# Fitting a minibinder to the helix and strand of a DUF2116 protein

The surface this binder covers has two main parts. One is a helical face, where methionines and other nonpolar side chains alternate with asparagines. The other is a short strand with a tyrosine-bearing loop leading into it. Both belong to the target, a DUF2116 family Zn-ribbon domain-containing protein.

Target sequence: MSTEERTCLECDTPLRGRMDQKFCSDQCRNSYHNRMNSDANKLMRNINNALRKNRRILAELNPDGKARVRRDVLARKGFNFNYYTNIYQTKSGTTYYFCYDQGYIISDEKYFTLVKKEEYID

The starting binder, 84 residues long: GLVARLRDLFQRSGGRESAEEFERILEEYERAYRSDEYRSLSAEEKQQVFNYALMHFDHFYERNGPSSELGFRFFRLLMRLKNS

Predicted starting complex, target first:
């Protein structure tokens, strides 16, 4: 419960100072921030790699700006269906997914319709 | 539903949000994480919530980098969502 001893975010040493104190020392504060930054950078690198790969796959399969492709073709090329930079849902209920300027609509269980940004947004 | 509300939140986000707007987004996810509605979500739905939060953090990171109190709170939330 919040009535327990306050402890340092990095080392768990009990804190005796002000109620807003979060670290027992500058060393712990710096270590915490360095670790958090490193972990966040690794995560962002992984996301950006996946997004760039997704974009490349979509662009390769859609050189002319509109194409219909099978889901399993995307999967075989290593497309990650969980990663996109933005989505757009139209008034009619159609959901567009985008990896930067390359996008898609899920047409059914087997097919995707590939689009380029701004050609297919109402 | 919770997933639909978070989808709508992500759709409205263009990546140009102020720090105050990102803090409100983060509070929505923190509230969602603590809710009974979140606990009842399927594994697929929890993954979708994580993906939306992840993409919001990517938007924040692009503009602000990770080194801020808000960035650290957001990253901690992401780790809680990933491990749930």
């Amino acid at each position: 419960m919040s009535t327990e001893e306050r402890t340092c975010l990095e080392c768990d040493t009990p804190l005796r100072g002000r109620m807003d104190q979060k670290f027992c020392s500058d060393q712990c504060r710096n270590s915490y921030h360095n670790r958090m930054n490193s972990d966040a950078n690794k995560l962002m690198r992984n996301i950006n790699n996946a997004l760039r790969k997704n974009r490349r796959i979509l662009a390769e399969l859609n050189p002319d700006g509109k194409a219909r492709v099978r889901r399993d073709v995307l999967a075989r090329k290593g497309f990650n269906f969980n990663y996109y930079t933005n989505i757009y849902q139209t008034k009619s209920g159609t959901t567009y997914y985008f990896c930067y300027d390359q996008g898609y609509i899920i047409s059914d269980e087997k097919y995707f319709t590939l689009v380029k940004k701004e050609e297919y947004i109402d | 539903g919770l997933v639909a509300r978070l989808r709508d939140l992500f759709q409205r986000s263009g990546g140009r949000e102020s720090a105050e707007e990102f803090e409100r987004i983060l509070e929505e996810y923190e509230r969602a994480y603590r809710s009974d509605e979140y606990r009842s979500l399927s594994a697929e739905e929890k993954q979708q919530v994580f993906n939306y939060a992840l993409m919001h953090f990517d938007h924040f990171y692009e503009r602000n980098g990770p080194s801020s109190e808000l960035g650290f709170r957001f990253f901690r939330l992401l780790m809680r969502l990933k491990n749930s």

Binder helix 1 lies against the target's strand around Ile87. Helix 4 reaches from the target's Tyr84 to its Met44, and helix 5 continues along the helical face to Tyr32. Every structure here is predicted, and every verdict on binding is computed from those structures rather than measured. Each step mutates the incumbent, meaning the best design so far.

## The aromatic side chains of helices 4 and 5

Step 1 changes binder Arg24 to Glu and Phe57 to Tyr, and computed binding goes up. Position 24, on helix 2, has no lasting contact with the target in either form. On helix 4, Tyr57 rests against target Met44 as the phenylalanine did, while binder Leu54 loses touch with target Leu43. These contacts do not explain the gain, and neither mutation can be credited alone. Both pass into the new incumbent.

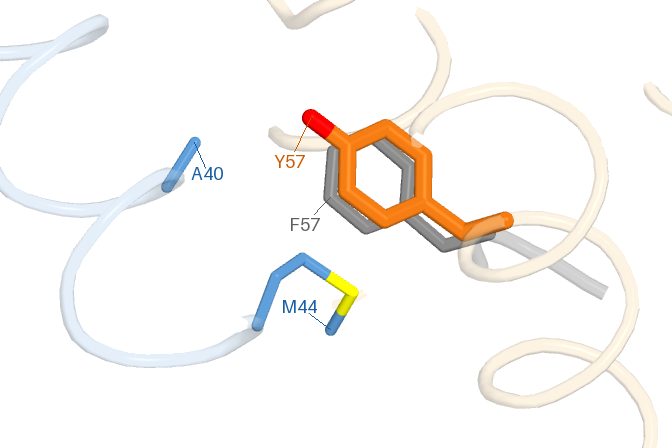
Phe57 to Tyr beside target Ala40 and Met44, with the old side chain gray, the new one orange and target residues blue. Each close-up shows one of several predicted models, with close polar atoms joined by dashes; the discussion ignores those that don't recur across predictions.

Step 2, Gln11 to Glu with Phe75 to Asp, is predicted to destabilize the complex severely. No reliable binding arrangement emerges. In the incumbent, Gln11 hydrogen-bonds to the backbone of target Gln89, and Phe75 covers target Met36, Asp39, Ala40 and Leu43. Aspartate would remove that cover and put a negative charge near Asp39, a plausible cost, though Glu11 may contribute.

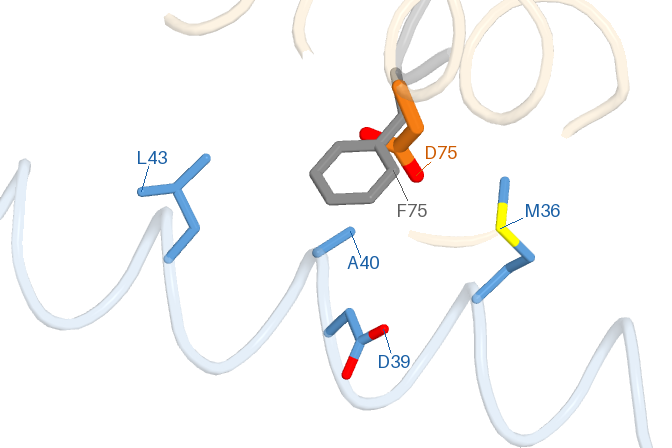
Phe75 to Asp, laid onto the incumbent's pose, with target Met36, Asp39, Ala40 and Leu43.

Step 3 combines Phe10 to Tyr, Gly14 to Ser, Tyr57 to Asp and Tyr61 to His, and computed binding drops steeply. The variant cannot be placed with confidence, so the old contacts are the only clues. Binder Tyr57 and Tyr61 both lean on target Met44, and Tyr61 also hydrogen-bonds to target Asn41. Smaller, more polar replacements probably suit that methionine less well, but the four effects cannot be separated.

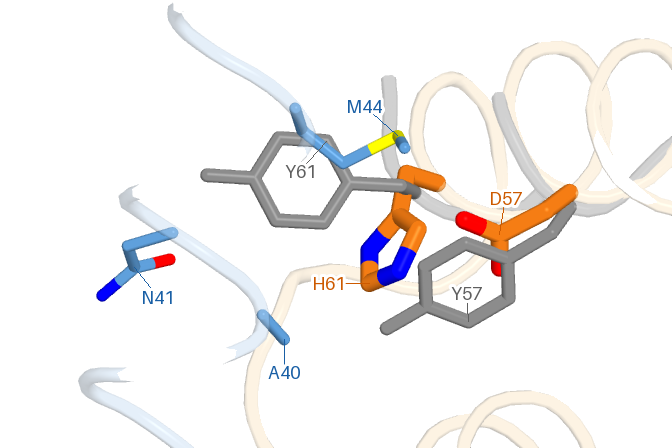
Tyr61 to His and Tyr57 to Asp, overlaid on the incumbent's pose near target Ala40, Asn41 and Met44.

In step 4, the lone mutation Phe75 to Met sends computed binding far down. The binder's position becomes uncertain even though methionine is also hydrophobic. This suggests that the target patch between Met36 and Leu43 prefers a broad, rigid ring to a thin, flexible chain.

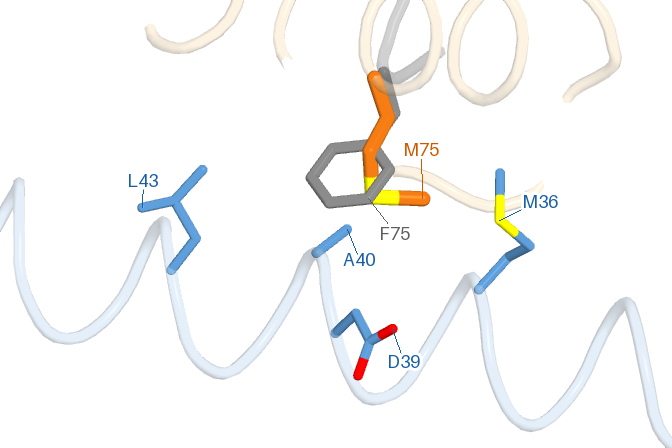
Phe75 to Met, placed on the incumbent's pose against target Met36, Asp39, Ala40 and Leu43.

## The target's strand and the patch around its His33

Step 5 pairs Phe10 to Tyr with Phe72 to Leu, and the predicted complex is greatly destabilized. No trustworthy pose remains. In the incumbent, Phe10 lies along target residues Tyr84 to Ile87, and Phe72 sits on target His33, Met36 and Asn37. An added hydroxyl might crowd the first site, or leucine might underfill the second.

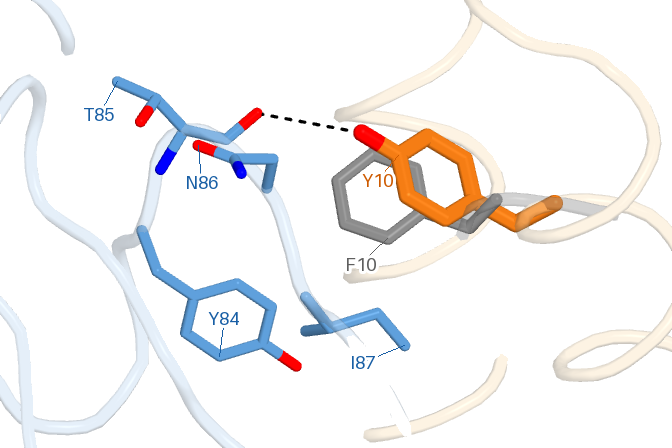
Phe10 to Tyr next to target Tyr84, Thr85, Asn86 and Ile87.

Step 6 brings His59 to Gln, Tyr61 to Met, Phe72 to Thr and Arg76 to Ile, and computed binding falls sharply. The prediction gives no dependable placement. Two large aromatic rings disappear, and three hydrogen bonds are lost or put at risk: binder His59 to the backbone of target Thr85, Tyr61 to target Asn41, and Arg76 to target Tyr32. Any of these could matter.

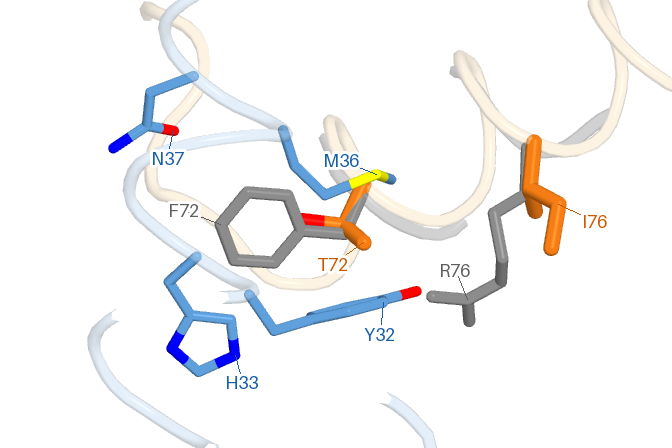
Phe72 to Thr and Arg76 to Ile, laid onto the incumbent's pose by target Tyr32, His33, Met36 and Asn37.

Gln11 to Arg, Glu24 to Arg, Phe72 to Asp and Phe75 to Leu make up step 7, which is predicted to be strongly destabilizing. Where this variant would sit is unclear. It gives up both helix 5 rings that contact target Met36, one of them for a charged group. That is a likely liability, although the two new arginines cannot be ruled out.

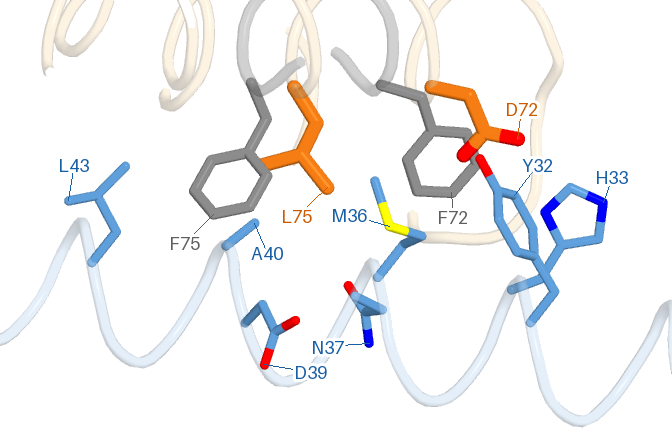
Phe75 to Leu and Phe72 to Asp along the target helix, including His33, Met36, Asn37 and Ala40.

## Helix 4 and the loop that follows it

With Glu62 to Asp and Pro66 to Leu in step 8, computed binding goes down a long way. There is no convincing pose to inspect. The incumbent's Glu62 hydrogen-bonds to target Asn48, and its loop residue Pro66 nestles against target Asn37 and Ala40. The shorter acid may not reach its partner, or leucine may be too bulky for the loop.

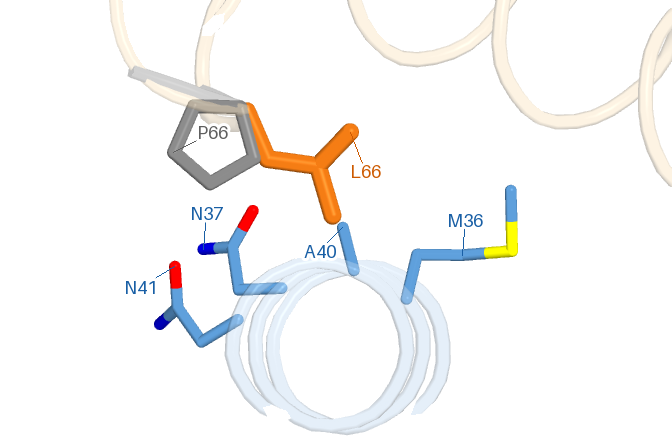
Pro66 to Leu, overlaid on the incumbent's pose beside target Met36, Asn37, Ala40 and Asn41.

Step 9 changes only Asp58 to Tyr, which is predicted to stabilize the complex. The aspartate on helix 4 touches target Met44 and hydrogen-bonds to target Asn48. Tyrosine keeps both interactions, extends across the target's Ile47 and Leu51, and adds a hydrogen bond to its Tyr100.

The site appears to suit a side chain that can cover nonpolar surface and still offer a polar tip. The gain comes despite two contacts lost elsewhere, binder Leu54 with target Tyr83 and binder Pro66 with target Ala40. Tyr58 joins the incumbent.

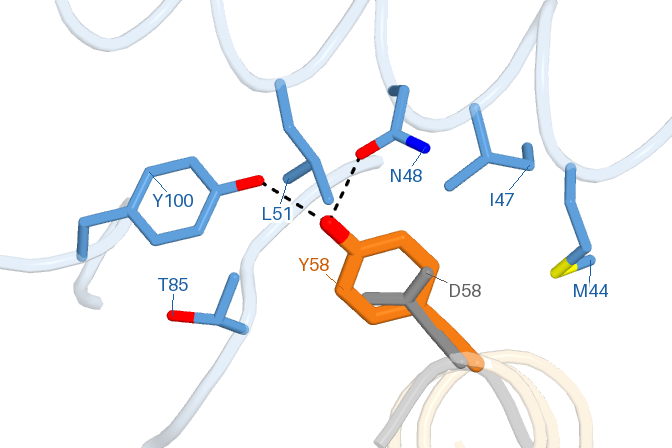
Asp58 to Tyr among target Met44, Ile47, Asn48, Leu51 and Tyr100.

## Helix 1 along the strand

Step 10 makes four mutations, Arg7 to Leu, Gln11 to Ala, Glu62 to Gln and Ser67 to Asn, and computed binding rises. Leu7 keeps the arginine's contact with target Ile87 and also reaches target Gln89. Ala11 still touches those two residues, but gives up target Tyr88 and the hydrogen bond to the Gln89 backbone.

Further along the binder, Gln62 loses what had become a faint contact with target Asn48, and Asn67 rests on target Asn37 without the serine's hydrogen bond. A more nonpolar helix 1 face may suit Ile87, but no single mutation is isolated. All four are carried forward.

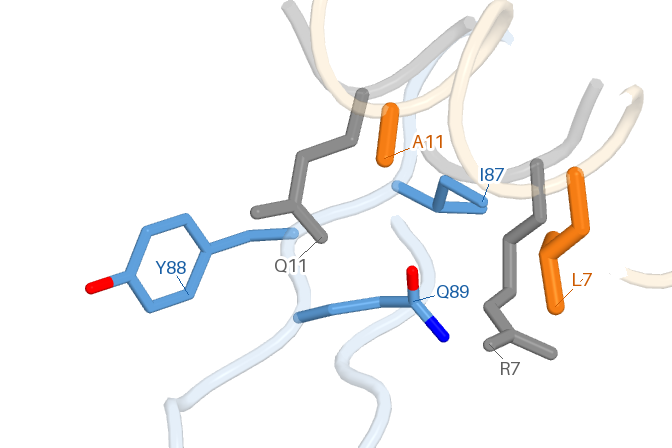
Gln11 to Ala and Arg7 to Leu facing target Ile87, Tyr88 and Gln89.

## Across the target's helical face

Step 11 tries Gln48 to Asp, Tyr61 to Asp, Phe72 to Asp and Phe75 to Leu, and computed binding goes down. Binder Asp48 loses a marginal contact with target Tyr84. Asp61 stays on target Met44 but lacks the hydrogen bond to Asn41. Asp72 only grazes target His33 and Met36, and Leu75 keeps target Met36 and Ala40 but not Asp39.

New packing by binder Leu54, Met55 and Tyr57 apparently does not make up for the missing rings. The same helix 5 mutations appeared in step 7, yet here a pose survives, perhaps because the incumbent or the accompanying mutations differ.

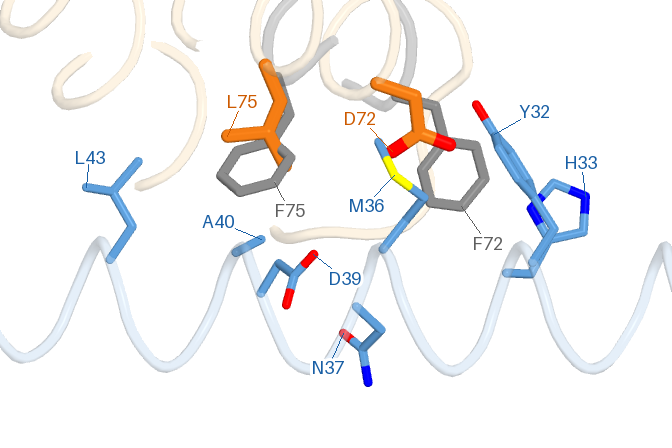
Phe75 to Leu and Phe72 to Asp opposite target His33, Met36, Asn37, Asp39 and Ala40.

Together, Tyr61 to Thr, Asn67 to His, Glu69 to Gln and Arg76 to Glu destabilize the predicted complex in step 12. His67 gains hydrogen bonds to target Asn37 and Asn41, and Glu76 gains one to target Tyr32. However, Thr61 no longer reaches Asn41, neutral Gln69 loses the salt bridge to target Lys22, and binder Pro66 and Phe72 come off Asn37. The new hydrogen bonds seem to be worth less than the lost packing and charge pairing.

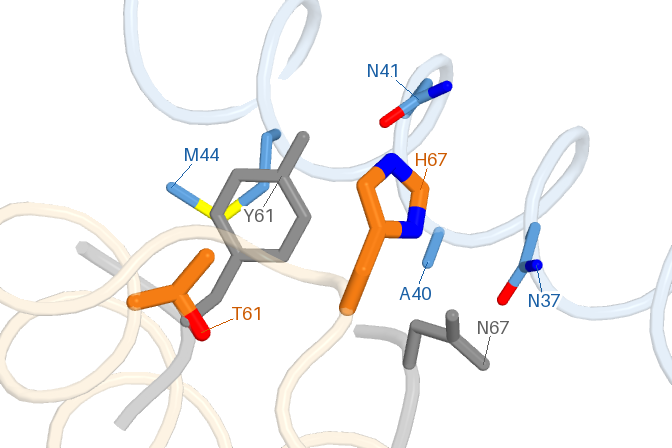
Tyr61 to Thr and Asn67 to His near target Asn37, Ala40, Asn41 and Met44.

Step 13, Phe72 to Tyr, leaves computed binding essentially unchanged. The ring still lies on target His33 and Met36, although both it and binder Asn67 lose contact with target Asn37. The hydroxyl looks tolerated but finds no hydrogen-bond partner on the target, and the incumbent keeps Phe72.

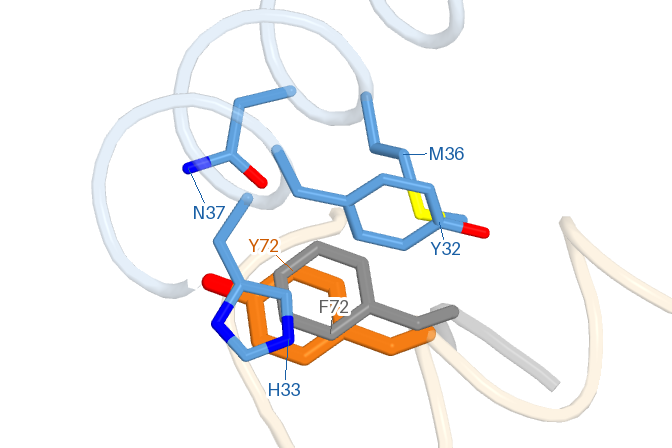
Phe72 to Tyr with target Tyr32, His33, Met36 and Asn37.

In step 14, Phe10 to Tyr, Tyr58 to Pro, Phe72 to Arg and Phe75 to Ile make computed binding plunge. The prediction settles on no credible arrangement. Proline would erase the tyrosine's reach to target Ile47, Leu51 and Tyr100 and, lacking a backbone NH, could distort helix 4. Three other aromatic contacts change too, so the cause may be shared.

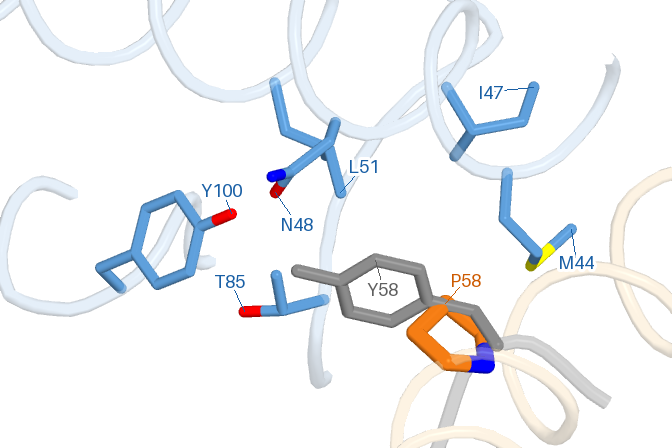
Tyr58 to Pro, laid onto the incumbent's pose among target Met44, Ile47, Asn48, Leu51 and Tyr100.

## The rim of the interface

Step 15 changes Pro66 to Ala, and computed binding holds about level. Alanine touches target Asn37 just as proline does, so the proline ring seems dispensable. That hints that the trouble in step 8 came from leucine's bulk or from Asp62, although the incumbent has changed since then. Pro66 stays.

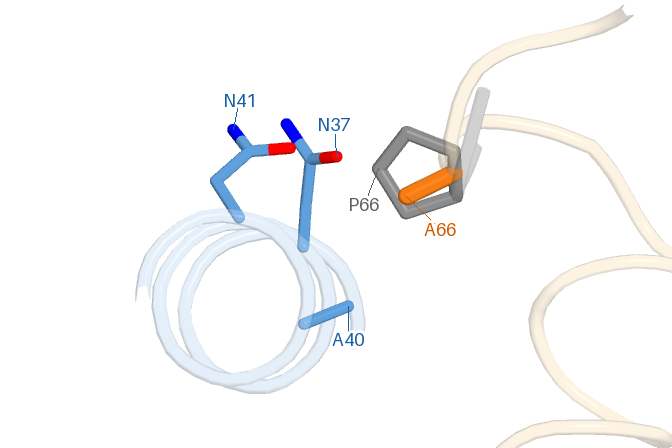
Pro66 to Ala beside target Asn37, Ala40 and Asn41.

Step 16, Asp8 to Pro with Glu69 to Asp, is predicted to destabilize the complex. Binder position 8 only brushes target Gln89 in either form, but proline may strain helix 1. Asp69 keeps the negative charge yet loses the salt bridge to target Lys22, probably because it is one carbon shorter. Either mutation could account for the decline, and neither is kept.

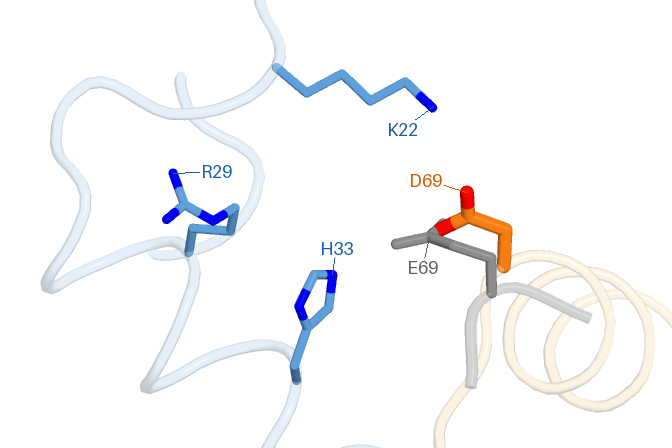
Glu69 to Asp with target Lys22, Arg29 and His33.

## The whole interface

The best design overall is the one from step 10, with computed binding far above that of the start. It carries Arg7 to Leu, Gln11 to Ala, Arg24 to Glu, Phe57 to Tyr, Asp58 to Tyr, Glu62 to Gln and Ser67 to Asn, and its interface is predicted with confidence.

Final sequence: GLVARLLDLFARSGGRESAEEFEEILEEYERAYRSDEYRSLSAEEKQQVFNYALMHYYHFYQRNGPNSELGFRFFRLLMRLKNS

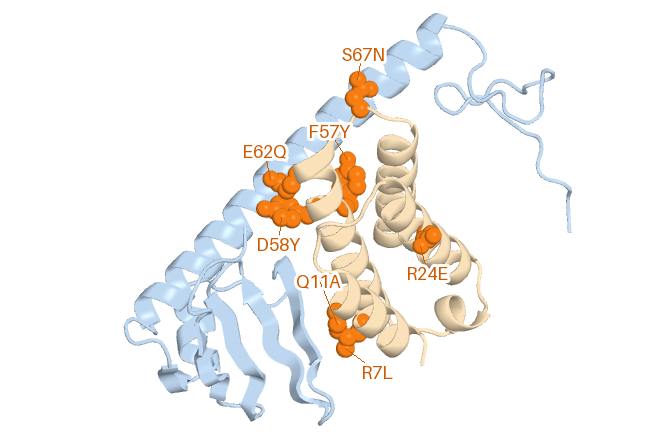
The final complex, with the target pale blue, the binder pale orange and side chains that differ from the start as orange spheres.

The predictions favor a row of aromatic binder side chains along the target's helical face. Single mutations give the clearest support to tyrosine at 58, which combines packing with hydrogen bonds to target Asn48 and Tyr100, and to phenylalanine at 75, over target Met36 and Ala40. Position 72 accepts phenylalanine or tyrosine. Evidence from combined mutations also points to tyrosines at 57 and 61 around target Met44, and to glutamate at 69, with the charge and length to reach target Lys22.

On the strand side, the favored design presents nonpolar Leu7, Phe10 and Ala11 to target Ile87. Tyrosine at binder position 10 appears only in variants that fare poorly, though never alone. In the binder's loop, position 66 takes a compact proline or alanine.

What the predictions disfavor is trading the interface rings for smaller, flexible or charged side chains and, less certainly, placing proline within the contacting helices. Even a hydrophobic substitute can fall well short, as methionine does at binder position 75.